The target is a chemotaxis protein from Campylobacterales, possibly just one domain of it.

Target sequence: MAIDNSSYDSLENTYVKIQEFFDKNQLKAEHSAMIVKHEELAELLESFDVEALEEQSKDINALHKQLDEIKEVSEKIVENLNDVGDSVSSATKVASGLDEVFLKITKIIV

Starting nanobody, numbered sequentially along the chain: QVQLQESGGGLVQAGGSLRLSCAASGSDSTPFIMGWYRQAPGKQREFVAISFFSLTTYAGSVKGRFTISRDNAKNTVYLQMNSLEPEDTAVYYCNVKHNKEQYWGQGTQVTVSA

A model of the two together, with the target as the first chain:
Amino acid sequence: MAIDNSSYDSLENTYVKIQEFFDKNQLKAEHSAMIVKHEELAELLESFDVEALEEQSKDINALHKQLDEIKEVSEKIVENLNDVGDSVSSATKVASGLDEVFLKITKIIV
Amino acid sequence: QVQLQESGGGLVQAGGSLRLSCAASGSDSTPFIMGWYRQAPGKQREFVAISFFSLTTYAGSVKGRFTISRDNAKNTVYLQMNSLEPEDTAVYYCNVKHNKEQYWGQGTQVTVSA
């Protein structure tokens, strides 16, 4: 079965887009959660291996659905970065989205 | 490469508490994902708790009674087990996922008497 890395690619794009946000903006205290979780996303990407997950999976269709859900959340994070409204609201939504990604990952690895 | 050493198991009466520890060694970096599983006699090994960054996840049967925590400076994960029930009797195994590898400890026996 061919390996579909689209969830990994989406997470990597989210990482890059958050970094671009940091490069373009003056960071404040309200961005602290976003900064920490951005660093955590970098660690996740170093260990995230779709091929390994598929090899260990007892239900490949459930795994693929879970990976698609992660991709969807990841794409929403990027959309929230583009929010031109309240910067505190945008940072909160991004941090919450990253927590949702991390939570979904824990459900895959149990 | 990674070696795991559990401790803290033993015999306790129902309603009591125990704290398990699992120290990881043989790695230059903090293990990414650390957790606890258990296996009762005649049953399959089952998930108990996992620590992933600042997030924790628990099996439904232990939620509210067990708390996982970690000390990254010591590469050690803990399982605080409160309000223990006879159904918690099992061998508890530490699990670490690091660099796309999975490691298991030798297990520590927890026995909860009525």

Every structure and outcome here is a computed prediction, and none comes from an experiment.

The first mutant is F52V/N99K, in the binder's CDR2 and CDR3. The starting nanobody has no reliable placement on the target, so neither old residue has known contacts. Predicted binding is greatly improved. V52 rests against target T106, while K99 forms a salt bridge with target E46 and a backbone hydrogen bond with target S47. A smaller side chain may let CDR2 approach the helix, and lysine suits an acidic patch, but their contributions cannot be separated. This mutant becomes the template, the best design so far.

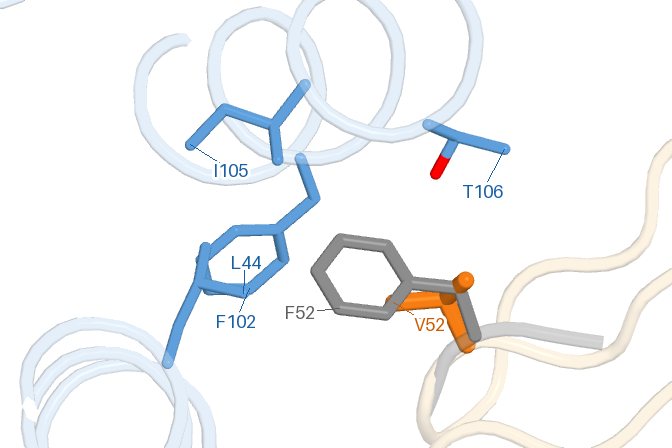
F52V near target F102, I105 and T106, with the old side chain gray, the new one orange and target residues blue. Dashes in these pictures mark polar contacts in a single prediction; the text follows the consensus of the predictions, so the two can differ.

In F32K/L55V, the outgoing F32 of CDR1 lies against target E43, and L55 of CDR2 against target F102 and L103. The predicted effect is positive. K32 keeps the E43 contact and adds a backbone hydrogen bond, and V55 extends its contacts to target D99. Binder V52 gains target I105 and T57 hydrogen-bonds to target T106, although I33 loses target I109. CDR2 seems to settle more closely onto the helix. Both mutations carry forward.

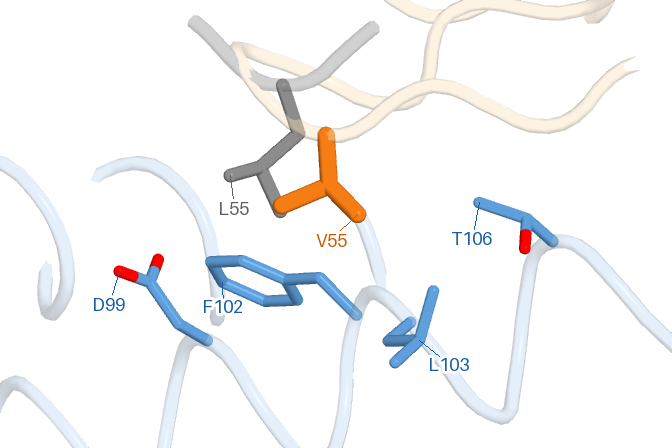
L55V beside target D99, F102 and L103.

Next comes I33L/F53G/V55D/K97R. In the template, I33 grazes target L44, S47 and I109, and K97 meets I109. F53 lies across target E40, E43, L44 and F102, and V55 covers D99, F102 and L103. These mutations are predicted to diminish binding sharply, leaving no dependable placement. Glycine removes the ring, and aspartate would bring a negative charge beside target D99 and hydrophobic side chains. Either could be costly, and the template stays.

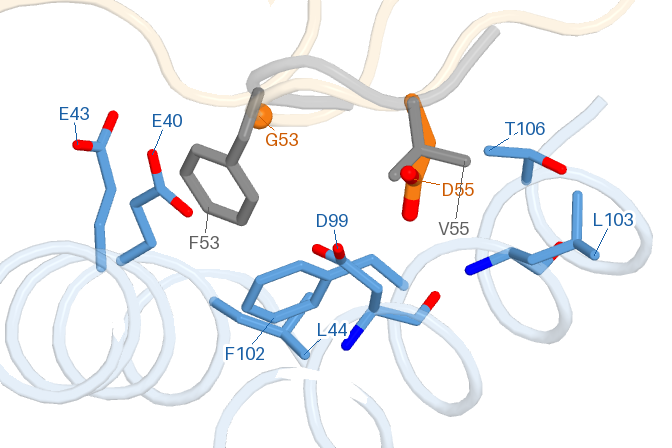
V55D and F53G laid onto the earlier pose, near target E40, E43, L44, D99, F102 and L103.

K32N/F53I/S54D/K100W spans all three loops. K32 and F53 hold the contacts just described, S54 brushes target K37 and D99, and K100 rests on target S47 and D49. Predicted binding is greatly reduced, and the binder's position becomes uncertain. Losing the ring may matter, as may removing lysines and adding aspartate opposite an acidic surface. The mutant is set aside.

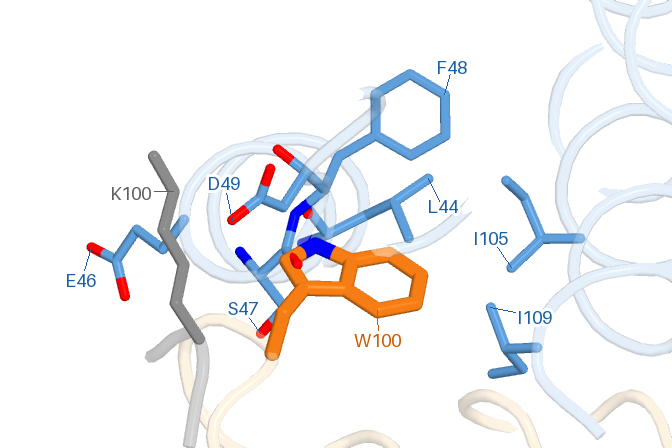
K100W laid onto the earlier pose, near target E46, S47, F48 and D49.

D28G/S29G/K32L/T57N replaces two CDR1 residues without lasting target contacts, along with K32, which touches target E43, and T57, which hydrogen-bonds to target T106. The combination is predicted to boost binding. N57 keeps that bond and also nestles against T106, while G28, G29 and L32 make no persistent contact. Binder P31 gains target E40, I33 regains I109, and H98 hydrogen-bonds to E43. The glycines may let CDR1 rearrange, and removing D28 may ease charge repulsion, but no mutation is tested alone. This is the new template.

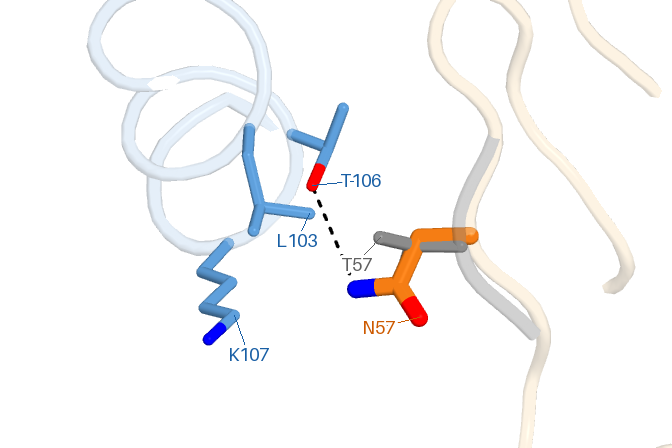
T57N beside target L103, T106 and K107.

The mutant T30N/V52Y/F53H/V55H alters T30, which only skims target E43, and much of CDR2. There V52 fits against target F102, I105 and T106, F53 spans E40, E43, L44 and F102, and V55 covers D99, F102 and L103. The predicted effect is strongly negative, and no convincing complex emerges. Larger, more polar rings probably fit poorly where the valines sat, and histidine is less hydrophobic than phenylalanine. The template is kept.

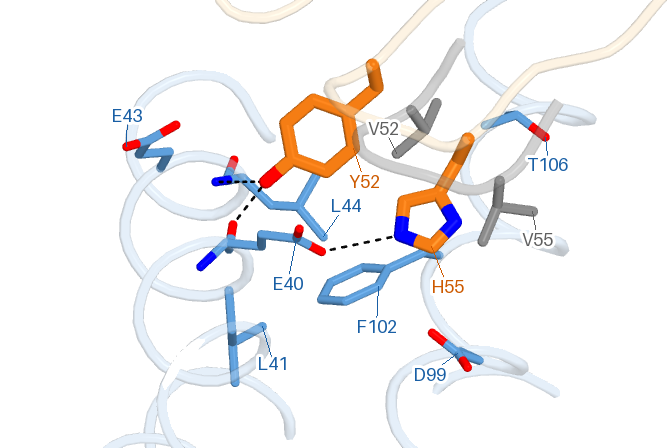
V52Y and V55H near target L44, D99, F102 and T106.

T30N/I50F pairs the same mutation at the lightly touching T30 with one at CDR2's I50, which sits against target T106, I109 and V110. Predicted binding is heavily reduced, with the binder again lacking a reliable placement. A rigid ring may be too bulky for the space isoleucine fills, though T30N could also contribute. Neither mutation is adopted.

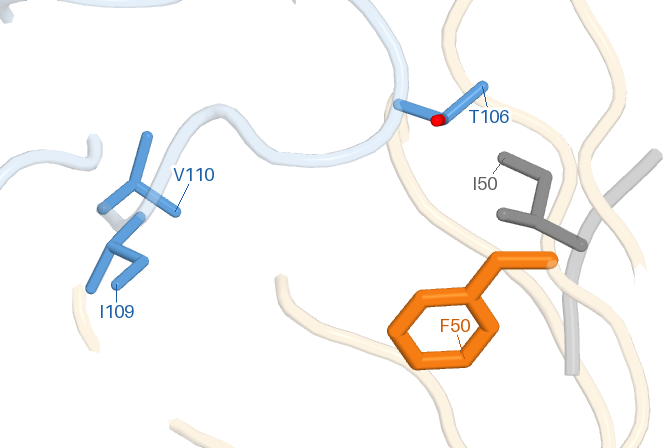
I50F beside target T106, I109 and V110.

With F53L/H98S, the binder gives up the ring that spans target E40, E43, L44 and F102, and the CDR3 histidine bonded to E43. For this pair, the predicted effect is large and negative. L53 touches only the glutamates, and S98 has no stable partner. Binder L32 and S54 gain contacts, but P31, V52 and V55 each lose some. Leucine apparently fails to reach target L44 and F102, and serine is probably too short for E43. The template remains.

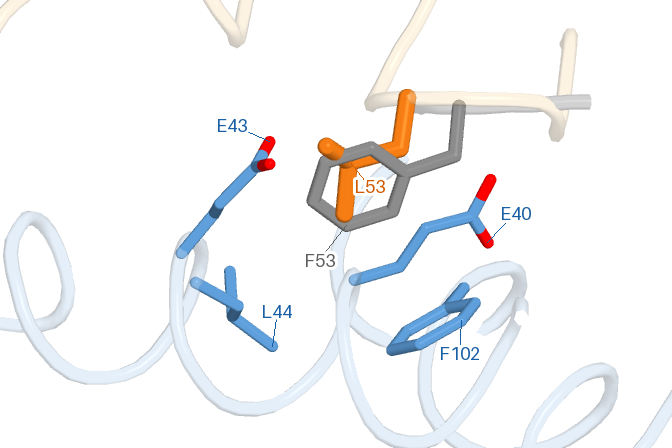
F53L among target E40, E43, L44 and F102.

L32F/I33M changes neighbors in CDR1, where L32 has no persistent contact and I33 touches target I109. Predicted binding is reduced. F32 does reach target L44, S47, I105 and I109, M33 retains I109, and binder K99 regains its salt bridge with E46. However, P31 loses target E40, V52 loses F102, and N57 sits less closely against T106. The ring may wedge in at its neighbors' expense, so added contacts need not mean a better fit. The template is unchanged.

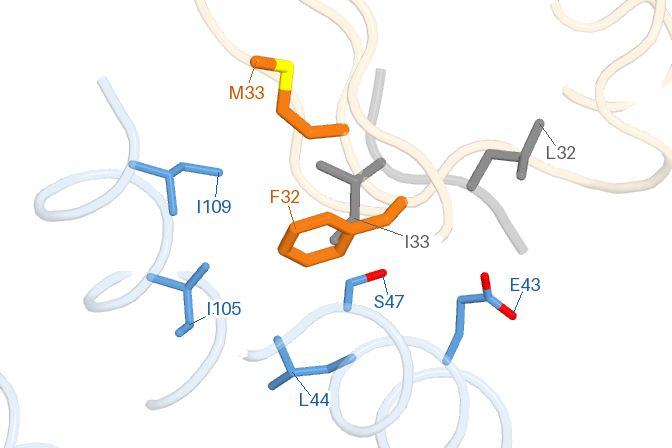
L32F and I33M near target L44, S47, I105 and I109.

In CDR2, V52T/T56S replaces the valine against target F102, I105 and T106, and a threonine that grazes L103 and T106. The pair is predicted to diminish binding. T52 hydrogen-bonds to T106 but leaves F102 and I105, while S56 stays marginal. Binder S54 gains a hydrogen bond to target D99, but N57 loses its own, and I50 and V55 lose contacts. Threonine resembles valine in shape, so its hydroxyl may simply suit this hydrophobic spot less than a methyl group does. The template stands.

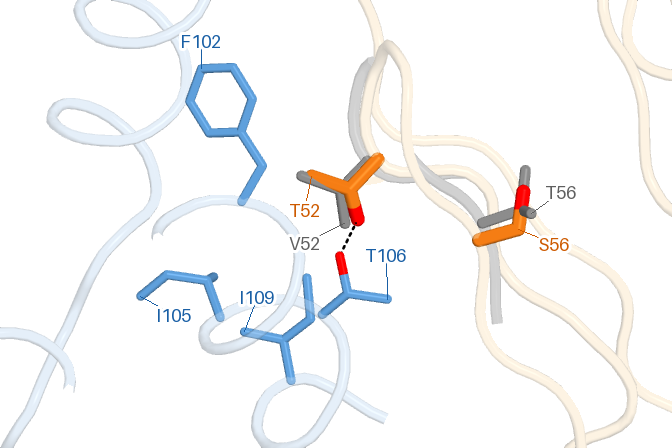
V52T and T56S near target F102, I105 and T106.

P31N/F53K removes the CDR1 proline lying against target E39 and E40, and the ring spanning E40, E43, L44 and F102. Here predicted binding is markedly reduced. N31 has no lasting contact. K53 touches E40 and forms a salt bridge with E43, but misses L44 and F102, and binder V52, H98 and K100 also lose contacts. An exposed charge pair seems a poor trade for hydrophobic burial, and losing proline may loosen CDR1. Both mutations are dropped.

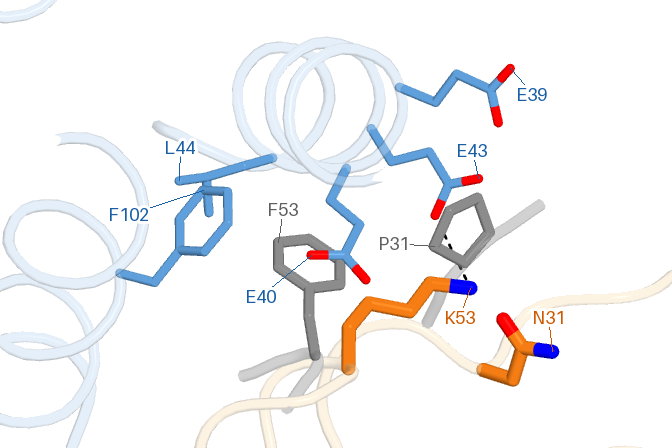
F53K and P31N near target E39, E40, E43, L44 and F102.

In I33L/K100Y, the old isoleucine touches target I109, and the old lysine lies along target S47 and D49. The mutations are predicted to diminish binding substantially. Both replacements keep those partners, so their own contacts do not explain the result. Elsewhere, binder P31 loses target E40, F53 loses L44, and H98 loses its bond to E43. Removing a positive charge near D49 or altering the branching at position 33 may shift the binder. The template is retained.

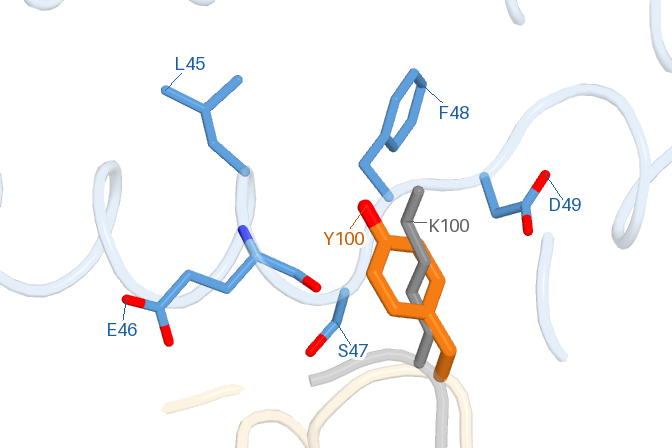
K100Y near target E46, S47 and D49.

V52I/F53Y adds a carbon to the valine against target F102, I105 and T106, and a hydroxyl to the ring across E40, E43, L44 and F102. A strongly negative effect is predicted. I52 keeps valine's partners, but Y53 holds only E40. Binder L32 gains target E43, while P31 and H98 lose their contacts with E40 and E43. The hydroxyl may be hard to bury, or the larger I52 may push the ring out. The template holds.

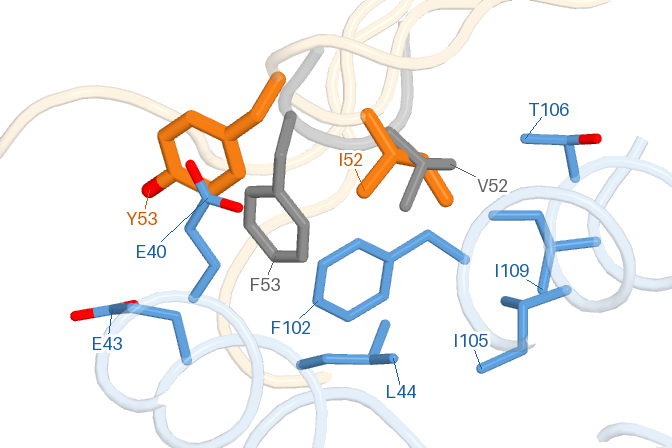
V52I and F53Y near target E40, L44, F102, I105 and T106.

T30I/L32F/Y58D/E101S concerns peripheral residues: T30 skims target E43, and the others have no lasting contact. Predicted binding is greatly reduced. Of the replacements, only F32 engages the target, at E43, while binder P31 loses E40 and H98 loses its hydrogen bond. These contacts hardly account for so large a drop, which may reflect altered loop shapes. None of the mutations carries forward.

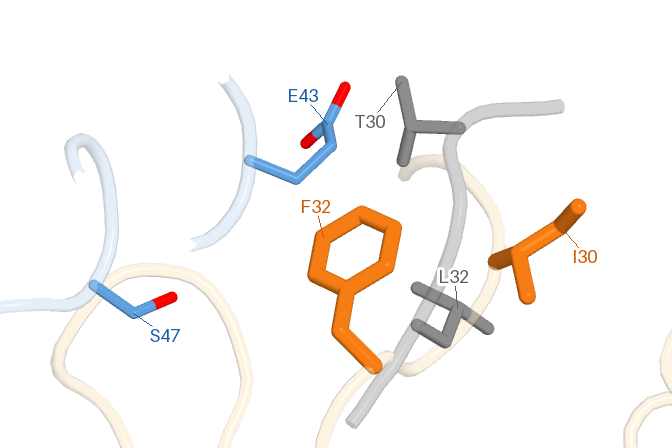
L32F and T30I near target E43 and S47.

I33V/F53K shortens the side chain touching target I109 and replaces the ring over E40, E43, L44 and F102. The predicted effect is sharply negative. V33 keeps I109, and K53 again bridges to E43 and touches E40 while missing L44 and F102. Binder L32 gains E43, but P31, V52 and N57 lose contacts. Both K53 mutants fare similarly, which suggests that charge cannot stand in for the ring. The template stays.

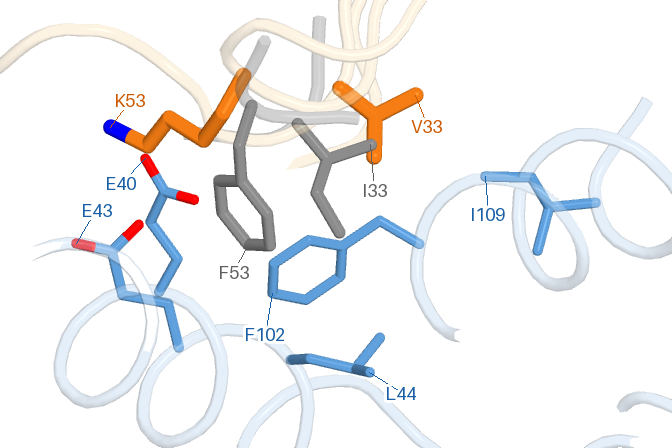
F53K and I33V near target E40, E43, L44, F102 and I109.

T30M/I50F revisits T30, at the fringe of target E43, and I50, against T106, I109 and V110. This mutant is predicted to diminish binding greatly. M30 finds no stable partner, and F50 keeps I109 and V110 but loses T106. Binder L32 gains E43, while P31, V52 and H98 lose contacts. Crowding by the ring would fit both F50 mutants, although both also replace T30. This mutant is discarded too.

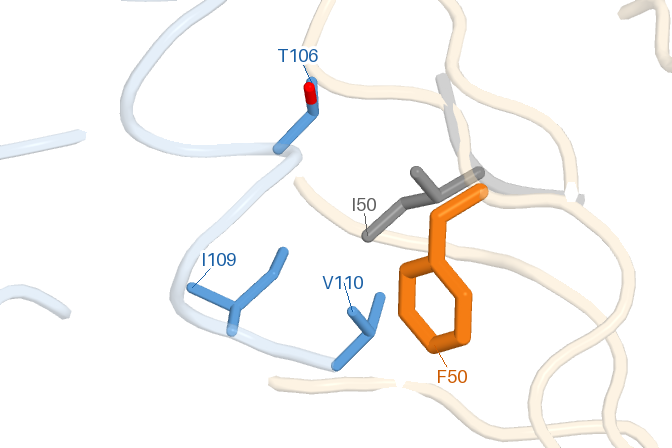
I50F near target T106, I109 and V110.

The best design overall is the fifth mutant, carrying D28G/S29G/F32L/F52V/L55V/T57N/N99K relative to the start. Its predicted binding is greatly improved, and its interface is confidently modelled.

Final sequence: QVQLQESGGGLVQAGGSLRLSCAASGSGGTPLIMGWYRQAPGKQREFVAISVFSVTNYAGSVKGRFTISRDNAKNTVYLQMNSLEPEDTAVYYCNVKHKKEQYWGQGTQVTVSA

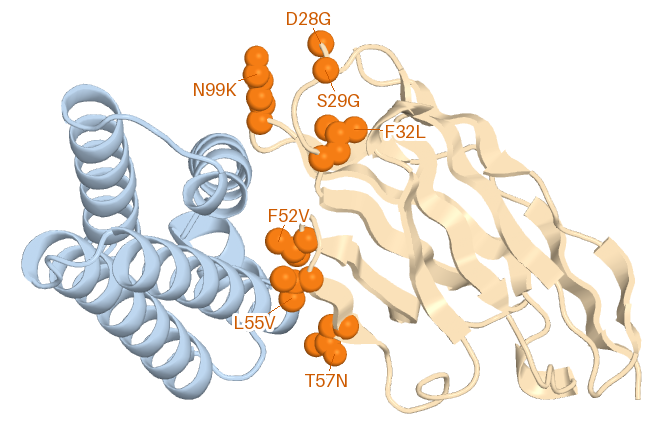
The final complex, with the target pale blue, the binder pale orange and side chains that differ from the start as orange spheres.

For this target, the predictions favor compact hydrophobic side chains along the helix face running from F102 to V110. Binder I50, V52 and V55 supply these, with I33, K97 and framework F47 covering target I109 and V110. Phenylalanine is favored at binder position 53, where it links target L44 and F102, and N57 provides a hydrogen bond to target T106. Along the target's acidic stretch, the predictions favor binder P31 against E39 and E40, H98 bonded to E43, and lysines at 99 and 100 near E46, S47 and D49.

They disfavor replacing binder F53, even with tyrosine or a salt-bridging lysine, as well as rings at 32, 50, 52 or 100, polar groups at 52 or 55, and added negative charge. Because every mutant combines several mutations, these preferences are inferences, best supported where the same pattern recurs, as it does at position 53.